# Side-chain substitutions in a minibinder against a Salinicoccus hemerythrin-domain protein

The target was a hemerythrin HHE cation binding domain-containing protein from Salinicoccus.

Target sequence: MVGPALRKFDSHKAIHDAGLGGAKERIEGMRGLLEKKEYAHLAEEVDSFIEFVEGKIIVHADTEEEENGLYTVAVKNDPGLHDKVQHLIRDHDIMRIIAGKMKDEIRREDPDYQQLIDFANSVIIVNEIHSRDEEEALLEK

Starting binder: SMRERNEANIRILREILRFAEEEGLPSIANLARAMIRDYEEENETGIPADFSDPAFLQIILSFLDDEISRHSRDPAAVAAYERLKRRMQ

Co-folded model of the target and the binder:
């Protein structure tokens, strides 16, 4: 997820699970804050989630896509992986779009916090599918 | 030496592991275990650890910071984390 490229399945999974666990706990916190109508704290938690997505998930995604990143090297070594890598990049783009929607919504005068939680959960779902597919296609077991 | 460096990192990671177990952070605990295993295997075999880049220690600390920021309203958790940081210095 964050940091230098890893090639082993177990190493990549351990890093990814640590980041994802934190994100999932943030979503549960948002649900609790919404239920209690603690909107000031809820807004803070949403901002924290967006910051996490952009600073951890998307930065890692950028690293994988750049020259000498995991995806570029994988396709160079095995051109048959091109289509799978394009699908993985699409997952990254979907998460970028959702993060953008969350940033737009939280800036509104009266944000729809249920929608923000739904967007946050959607990022997690895309990331879980993405990570599973990435590990199966690109990483050593 | 490589062994001395790995043993120093393992000591830090064992503190992180104990903290993660006590505070109920299983994903961070699993990461700490994976890193410790990797360094121990490097000591035994000489094959460079997958987590050998020193940046990975900073990465697990960043994940701890993220988790503690979520519990910023719990002074006991914040104090426990500050004690952990001092012990790793």
């Amino acid at each position: 997820m964050v940091g230098p490229a890893l090639r082993k399945f177990d190493s990549h999974k351990a890093i990814h699970d640590a980041g994802l666990g934190g994100a999932k706990e943030r979503i549960e916190g948002m649900r609790g804050l919404l239920e209690k109508k603690e909107y000031a704290h809820l807004a803070e938690e949403v901002d924290s989630f967006i910051e996490f997505v952009e600073g951890k998930i998307i930065v890692h995604a950028d690293t994988e896509e750049e020259e000498n990143g995991l995806y570029t090297v994988a396709v160079k070594n095995d051109p048959g992986l091109h289509d799978k890598v394009q699908h993985l990049i699409r997952d990254h783009d979907i998460m970028r779009i959702i993060a953008g929607k969350m940033k737009d919504e939280i800036r509104r005068e009266d944000p729809d916090y249920q929608q923000l939680i739904d967007f946050a959960n959607s990022v997690i779902i895309v990331n879980e599918i993405h990570s599973r597919d990435e590990e199966e296609a690109l990483l050593e077991k | 030496s490589m062994r001395e460096r790995n043993e120093a990192n393992i000591r830090i990671l064992r503190e992180i592991l104990r903290f993660a177990e006590e505070e109920g952070l299983p994903s961070i605990a699993n990461l700490a275990r994976a890193m410790i295993r990797d360094y121990e295997e490097e000591n035994e075999t000489g094959i460079p650890a997958d987590f050998s880049d020193p940046a990975f220690l900073q990465i697990i600390l960043s994940f701890l910071d993220d988790e503690i920021s979520r519990h910023s309203r719990d002074p006991a958790a914040v104090a426990a984390y500050e004690r952990l940081k001092r012990r790793m210095q």

All structures and outcomes described here were computed, and none was measured experimentally.

## The second and third binder helices and the loop between them

The first variant, Asp38Asn + Phe56Trp + Asp66Asn, was predicted to weaken binding relative to the starting design, which remained the reference. Binder Asp38 had only grazed target Lys8, but Phe56 had rested on target Pro4 and Leu6, and Asp66 had formed a salt bridge with target Lys56. The variant could not be placed reliably, leaving open whether added bulk or lost charge mattered more.

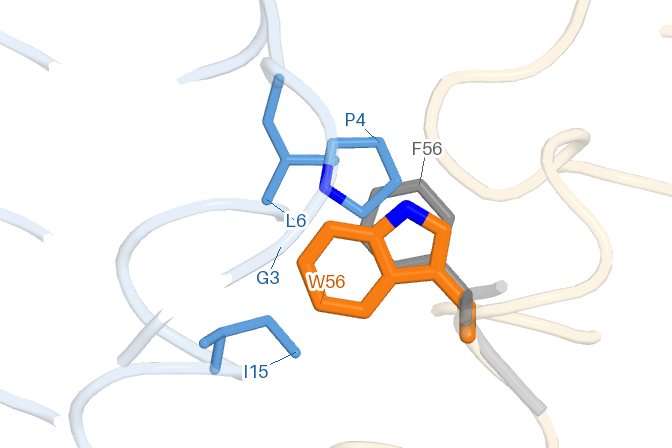
Phe56Trp near target Pro4, Leu6 and Ile15, with the old side chain gray, the new one orange and target residues blue. Dashes in these pictures mark polar contacts in a single prediction; the text counts only contacts that most of the models share.

Asp66Met + Arg73Asn was computed to be highly unfavorable. Methionine could not replace the charge pairing between binder Asp66 and target Lys56, whereas Arg73 had merely brushed target His41 and Glu44. The lost acid was thus the likelier cause, although no dependable complex emerged to show it.

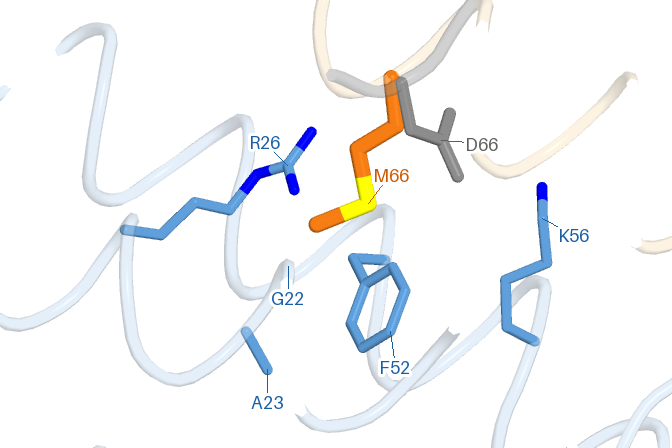
Asp66Met, overlaid on the earlier pose, near target Arg26, Phe52 and Lys56.

With Asp50Leu + Phe63Arg, the modelled interface deteriorated severely. Binder Asp50 had hydrogen-bonded to target Ser11, and Phe63 had lain against target Ala18, Gly19 and Lys56. Losing a polar contact or bringing a positive charge beside a lysine could each explain why the binder no longer docked convincingly.

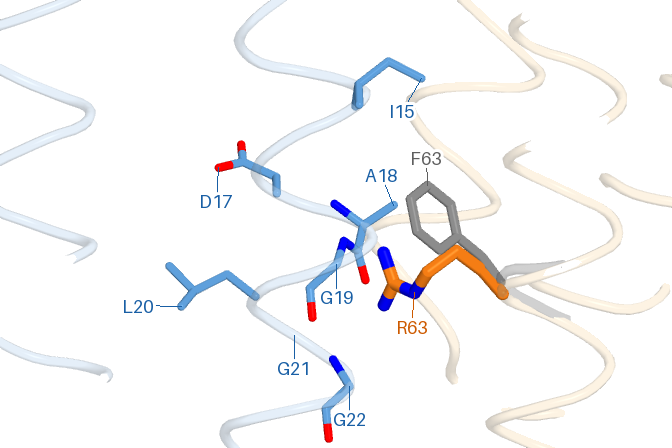
Phe63Arg, overlaid on the earlier pose, near target Ile15, Ala18 and Gly19.

Asp50Glu + Asp66Ala came out far behind in the prediction, with no trustworthy placement. Glutamate kept the charge at binder position 50 but lengthened a side chain that had fitted against target Leu6, Lys8 and Ser11. Alanine removed the partner of target Lys56. The two effects could not be separated.

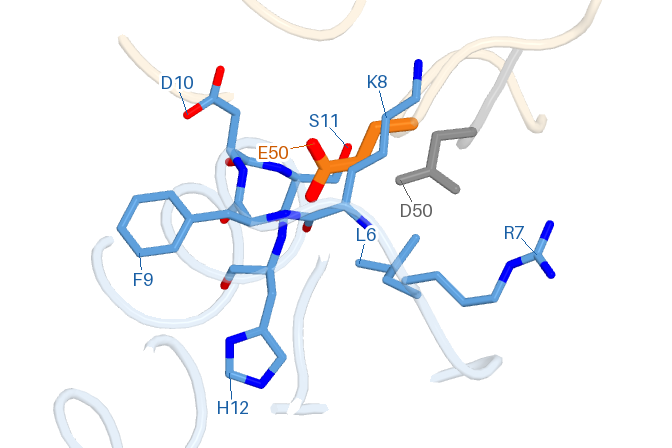
Asp50Glu, overlaid on the earlier pose, near target Leu6, Lys8 and Ser11.

Asp38Met alone was predicted to diminish binding greatly, and the binder's position became uncertain. The aspartate had made only marginal contact with target Lys8, so the contacts did not account for so large an effect.

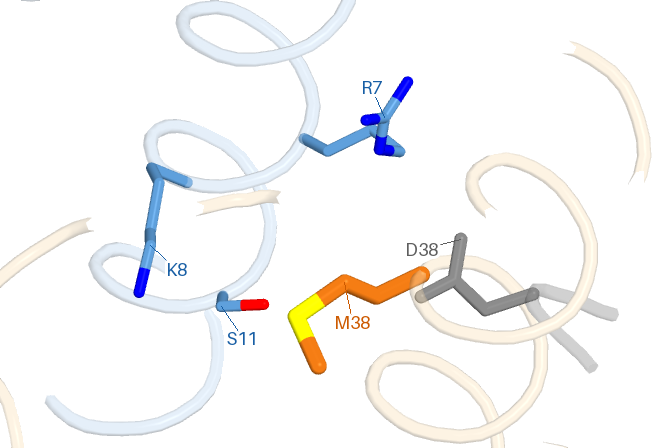
Asp38Met near target Arg7, Lys8 and Ser11.

## The target surface around Ala18

Phe63His was computed to be strongly unfavorable and yielded no reliable complex. Histidine retained a flat ring, but a smaller and more polar one, which was probably a poor cover for target Ala18, Gly19 and the hydrocarbon stem of Lys56.

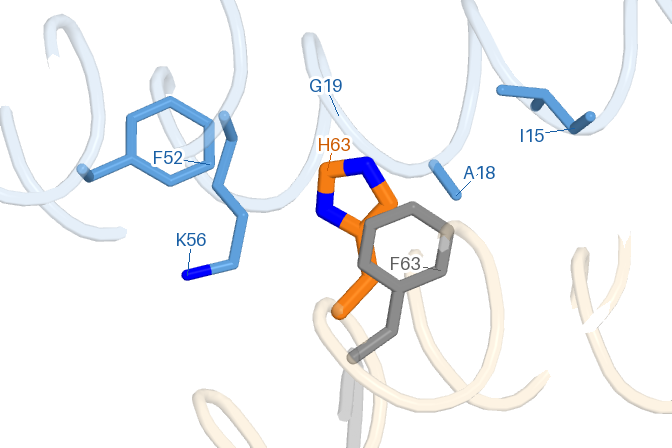
Phe63His near target Ala18, Gly19, Phe52 and Lys56.

Ser27Asp + Ile59Pro also fell far behind in the prediction. Binder Ser27 had sat against target Ala18, and Ile59 had lightly touched target Val2, Pro4 and Ile15. Proline may have disrupted the third helix, and aspartate brought negative charge toward an acidic stretch of the target. With no settled pose, both explanations remained tentative.

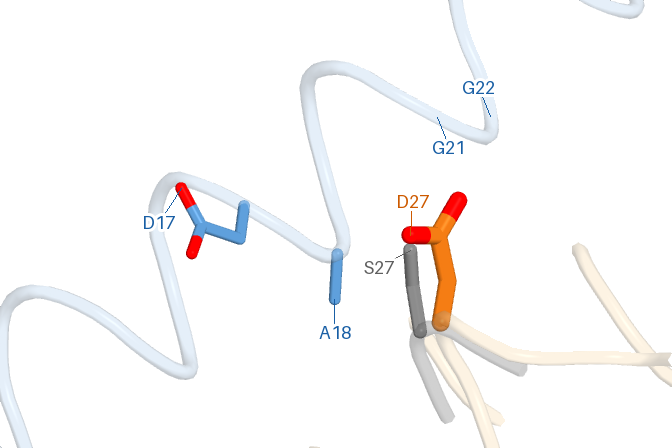
Ser27Asp near target Asp17, Ala18 and Gly21.

Ser27Arg + Ile60Leu was predicted to strengthen binding and became the reference. Binder Arg27 kept the contact with target Ala18 and reached Gly21, while position 60 made no lasting contact before or after. The binder shifted, so that its Arg37 paired with target Asp10 and its Phe56 met target Ile15, while some contacts were lost, including the hydrogen bond from Asp50 to target Ser11. The longer reach of arginine may have helped, but neither substitution was tested alone.

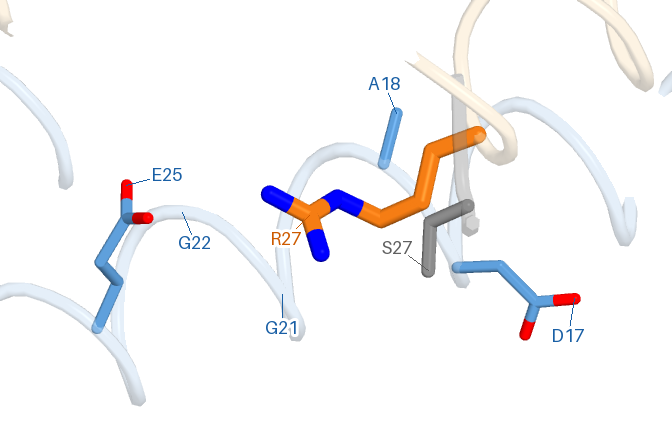
Ser27Arg near target Ala18, Gly21 and Glu25.

The modelled interface deteriorated sharply with Phe63Asn, which could not be docked with confidence. In the reference, the binder's ring covered target Ala18, Gly19, Phe52 and Lys56. Like histidine, the small polar amide presumably offered too little nonpolar surface for this site.

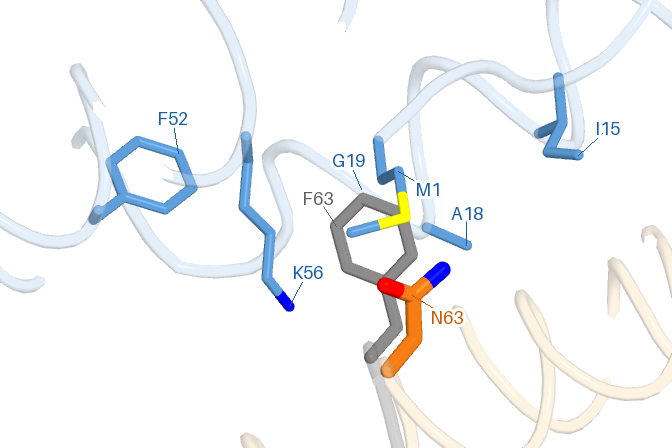
Phe63Asn near target Ala18, Gly19, Phe52 and Lys56.

## The target segment from Arg7 to Ile15

Phe56Glu was predicted to boost binding and was carried forward. Binder position 56 exchanged nonpolar contacts with target Leu6 and Ile15 for a salt bridge to target Lys8. Binder Phe51 also met target His12 and Val73, Ser52 formed a backbone hydrogen bond with target Asn68, and Glu67 no longer lay close to the like charge of target Glu25. An acid appeared to suit this partly basic segment better than a ring.

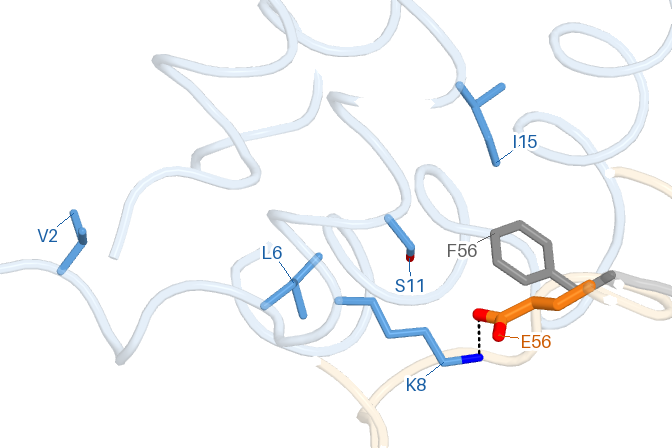
Phe56Glu near target Leu6, Lys8 and Ile15.

Arg37Glu came out behind in the prediction. It replaced the salt bridge to target Asp10 with two neighboring negative charges, and binder Ile47 lost contact with target Arg7. In this pose, the charge reversal was a plausible cause.

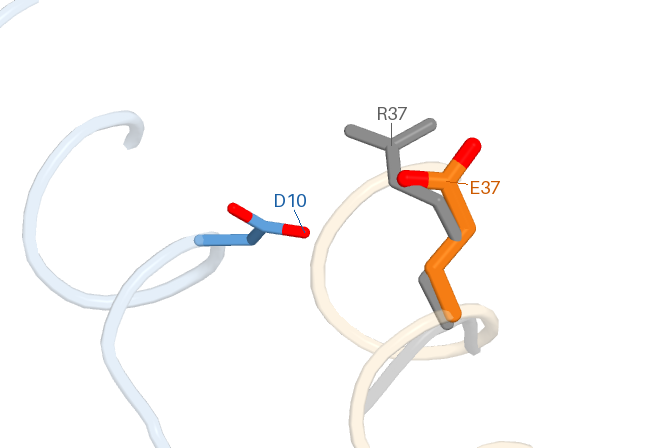
Arg37Glu beside target Asp10.

With Asp38Met + Tyr39Phe, the modelled interface improved greatly, and this variant became the reference. Binder Asp38 had by then been hydrogen-bonded to target Ser11, but also close to the acidic Asp10. Met38 lay against target Arg7 instead, and position 39 stayed clear of the target. The binder moved, its Glu41 and Glu56 both forming salt bridges with target Arg7, and its Ala34 settling on target Ser11. Relief of repulsion may have contributed. However, Asp38Met had been highly unfavorable in the starting design, so the gain apparently depended on the intervening substitutions, on Phe39, or on both.

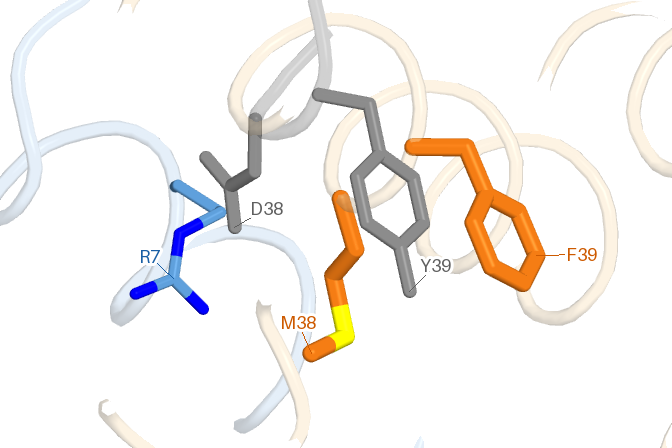
Asp38Met + Tyr39Phe near target Arg7, with the old binder overlaid on the new pose.

Ile28Ala + Arg37Glu left predicted binding essentially unchanged and was not retained. Binder position 28 had no persistent target contact in either form. Glu37 gave up the arginine's contacts with target Val2, Arg7 and Asp10, but this time stayed away from Asp10. Binder Leu31 gained contact with target Ala18, while Leu60 left target Ser11. The salt bridge at position 37 therefore seemed dispensable here.

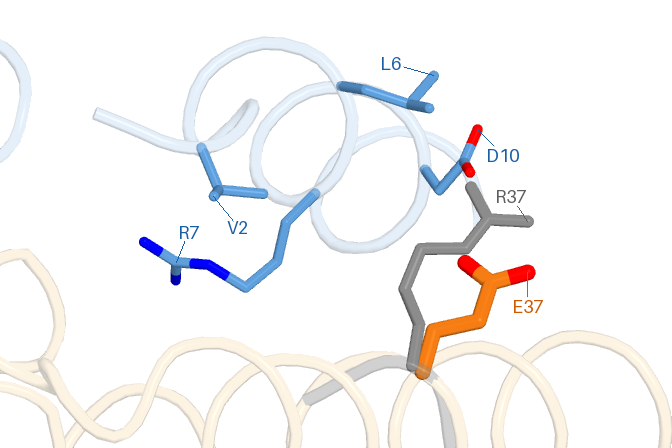
Arg37Glu near target Val2, Arg7 and Asp10.

Arg37Lys + Leu60Asn was predicted to weaken binding. Lysine preserved the salt bridge to target Asp10 but lost the contacts with Val2 and Arg7. Binder Asn60 still touched target Ile15 and now hydrogen-bonded to Ser11, against which leucine had simply rested. Since the preceding variant had tolerated losing Arg37, a polar group beside the nonpolar Ile15 was the more likely liability.

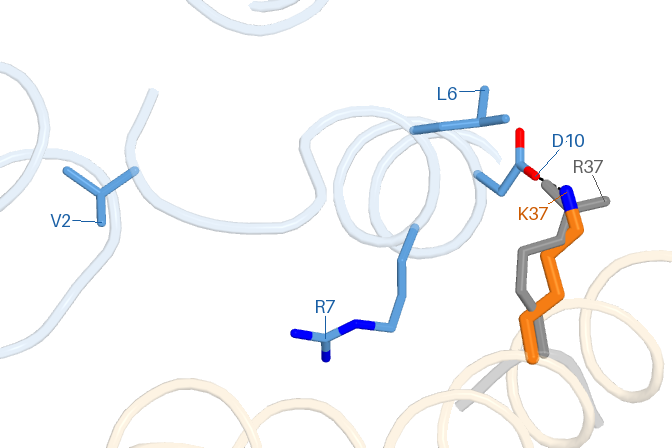
Arg37Lys near target Val2, Arg7 and Asp10.

Arg27Pro + Ala34Glu + Glu56Met was computed to be very unfavorable. Proline lost the arginine's contact with target Gly21 and its salt bridge to Glu25. Binder Glu34 hydrogen-bonded to target Ser11 but put a negative charge near Asp10. Met56 lay along target Ser11, His12 and Ile15, without the glutamate's salt bridges to Arg7 and Lys8. The binder shifted, and its Asp53 also parted from target Lys8. Each substitution worsened the charge pairing, so none could be singled out.

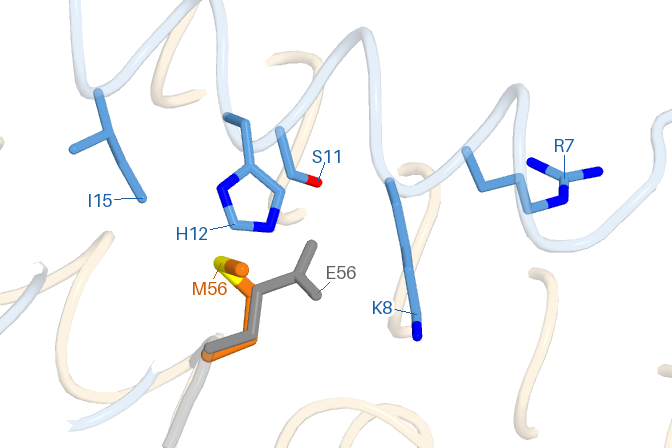
Glu56Met near target Arg7, Lys8, Ser11, His12 and Ile15.

## The third binder helix along the target's helices

Arg37Glu + Pro54Glu + Ile59Val came out ahead in the prediction and was adopted as the reference. Binder Glu37 again sat near target Asp10, and position 54 made no sustained contact. The smaller Val59 kept target Ile15 and His60 but released target Val59 and Thr63. Binder Glu56 lost its salt bridges and gained a hydrogen bond to target His12, while Ser52 bonded to target Lys8 and Leu31 touched target Ala18. The contacts did not clearly explain the gain. Arg37Glu had not helped before, which pointed tentatively to the other two substitutions, perhaps through a better-formed or better-seated third helix.

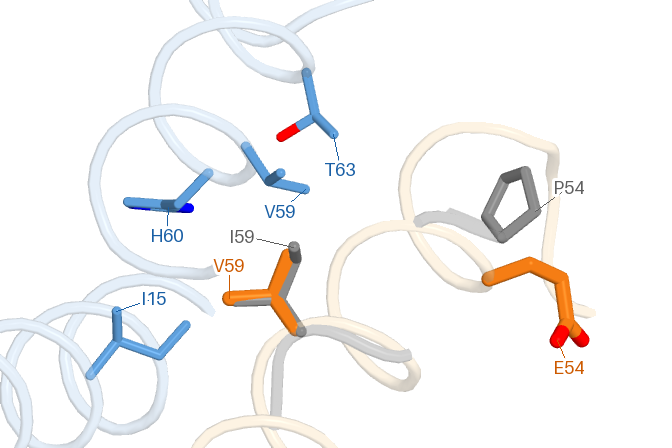
Ile59Val + Pro54Glu, with target Ile15, Val59, His60 and Thr63.

Glu7Arg + Glu56Val was predicted to diminish binding severely, leaving no credible pose. Binder Glu7, in the first helix, had not engaged the target, whereas Glu56 had hydrogen-bonded to target Ser11 and His12. Valine could make neither bond and is a poor helix former, making it the more probable cause.

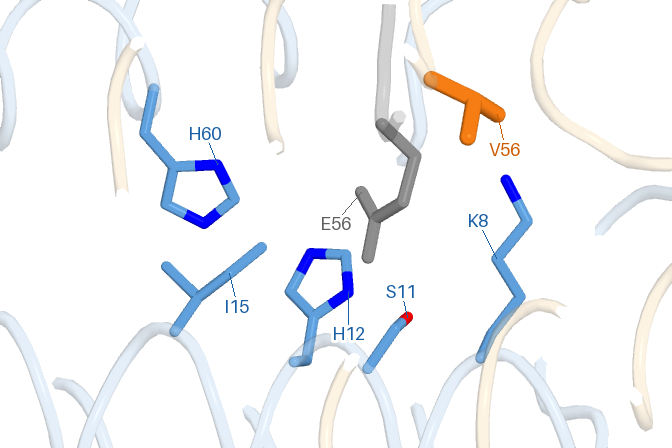
Glu56Val, overlaid on the earlier pose, near target Lys8, Ser11 and His12.

With Phe51Arg + Phe63Ala, the modelled interface deteriorated drastically. Binder Phe51 had only skimmed target Glu66, but Phe63 had been seated among target Ile15, Ala18, Gly19, Phe52, Lys56 and Ile57. Neither replacement held onto the target, and the binder slid, losing its hydrogen bonds to target Lys8 and His12. Emptying the Phe63 site was probably the main loss, in keeping with the earlier single substitutions.

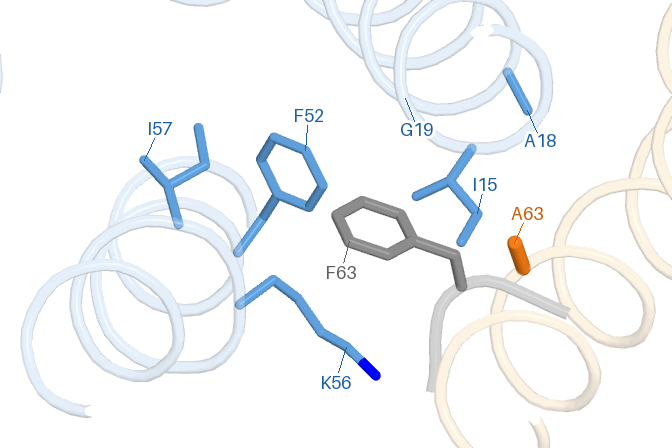
Phe63Ala near target Ile15, Ala18, Phe52, Lys56 and Ile57.

Phe63Tyr was computed to be roughly neutral, and the reference kept phenylalanine. Tyrosine preserved the ring's contacts except that with target Ile57. Binder Glu56 gained a hydrogen bond to target His60, while Ser62 lost its backbone bond to target Lys56. The site seemed to accept a hydroxyl as long as the six-membered ring remained.

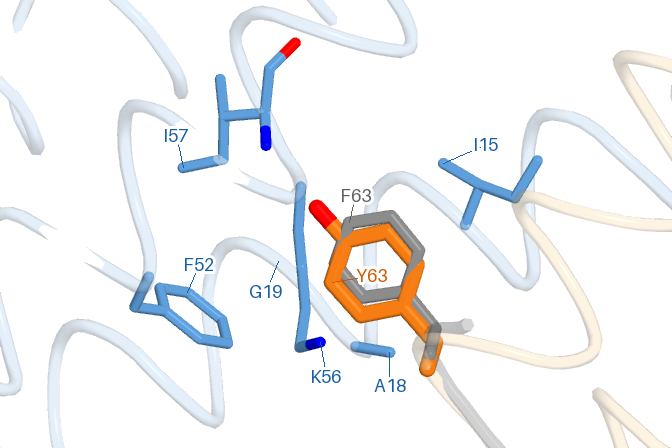
Phe63Tyr near target Ile15, Ala18, Phe52, Lys56 and Ile57.

## The assembled interface

The best design carried Ser27Arg + Arg37Glu + Asp38Met + Tyr39Phe + Pro54Glu + Phe56Glu + Ile59Val + Ile60Leu. It came out far ahead of the starting design in the prediction, and its interface was modelled with confidence.

Final binder: SMRERNEANIRILREILRFAEEEGLPRIANLARAMIEMFEEENETGIPADFSDEAELQVLLSFLDDEISRHSRDPAAVAAYERLKRRMQ

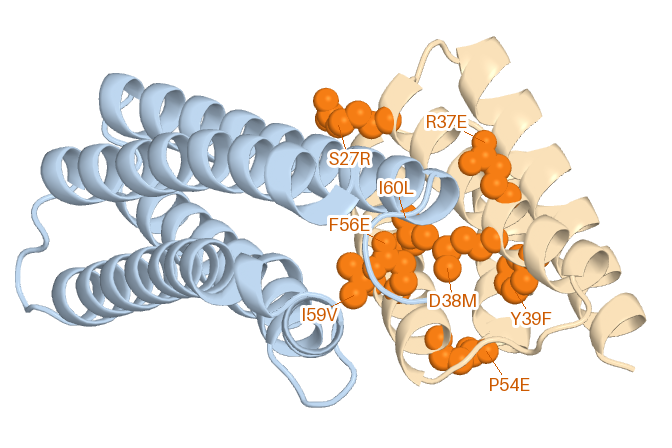
The final complex, with the target pale blue, the binder pale orange and side chains that differ from the start as orange spheres.

The predictions favored, above all, a large aromatic side chain at binder position 63, seated among target Ile15, Ala18, Gly19, Phe52, Lys56 and Ile57. Phenylalanine and tyrosine served about equally. Nonpolar neighbors extended this core, with binder Val59 and Leu60 on target Ile15, and Leu31 on target Ala14 and Ala18.

Around the core, the predictions favored complementary polar groups. Binder Glu56 hydrogen-bonded to target Ser11 and His12, while Glu41 and Asp53 met the basic patch of target Arg7 and Lys8. At the other end, binder Arg27 and Arg70 paired with target Glu25, and Asp66 lay against target Lys56 and paired with Arg26. Every variant lacking Asp66 fared worse, although each carried other substitutions too. Positions 37 and 38 depended on their context and supported no fixed rule.

The predictions disfavored small, strongly polar or charged residues at binder position 63. On weaker evidence from combined substitutions, they also argued against a nonpolar residue at 56, a polar one at 60, an acid at 27 or 34, and proline within the contacting helices.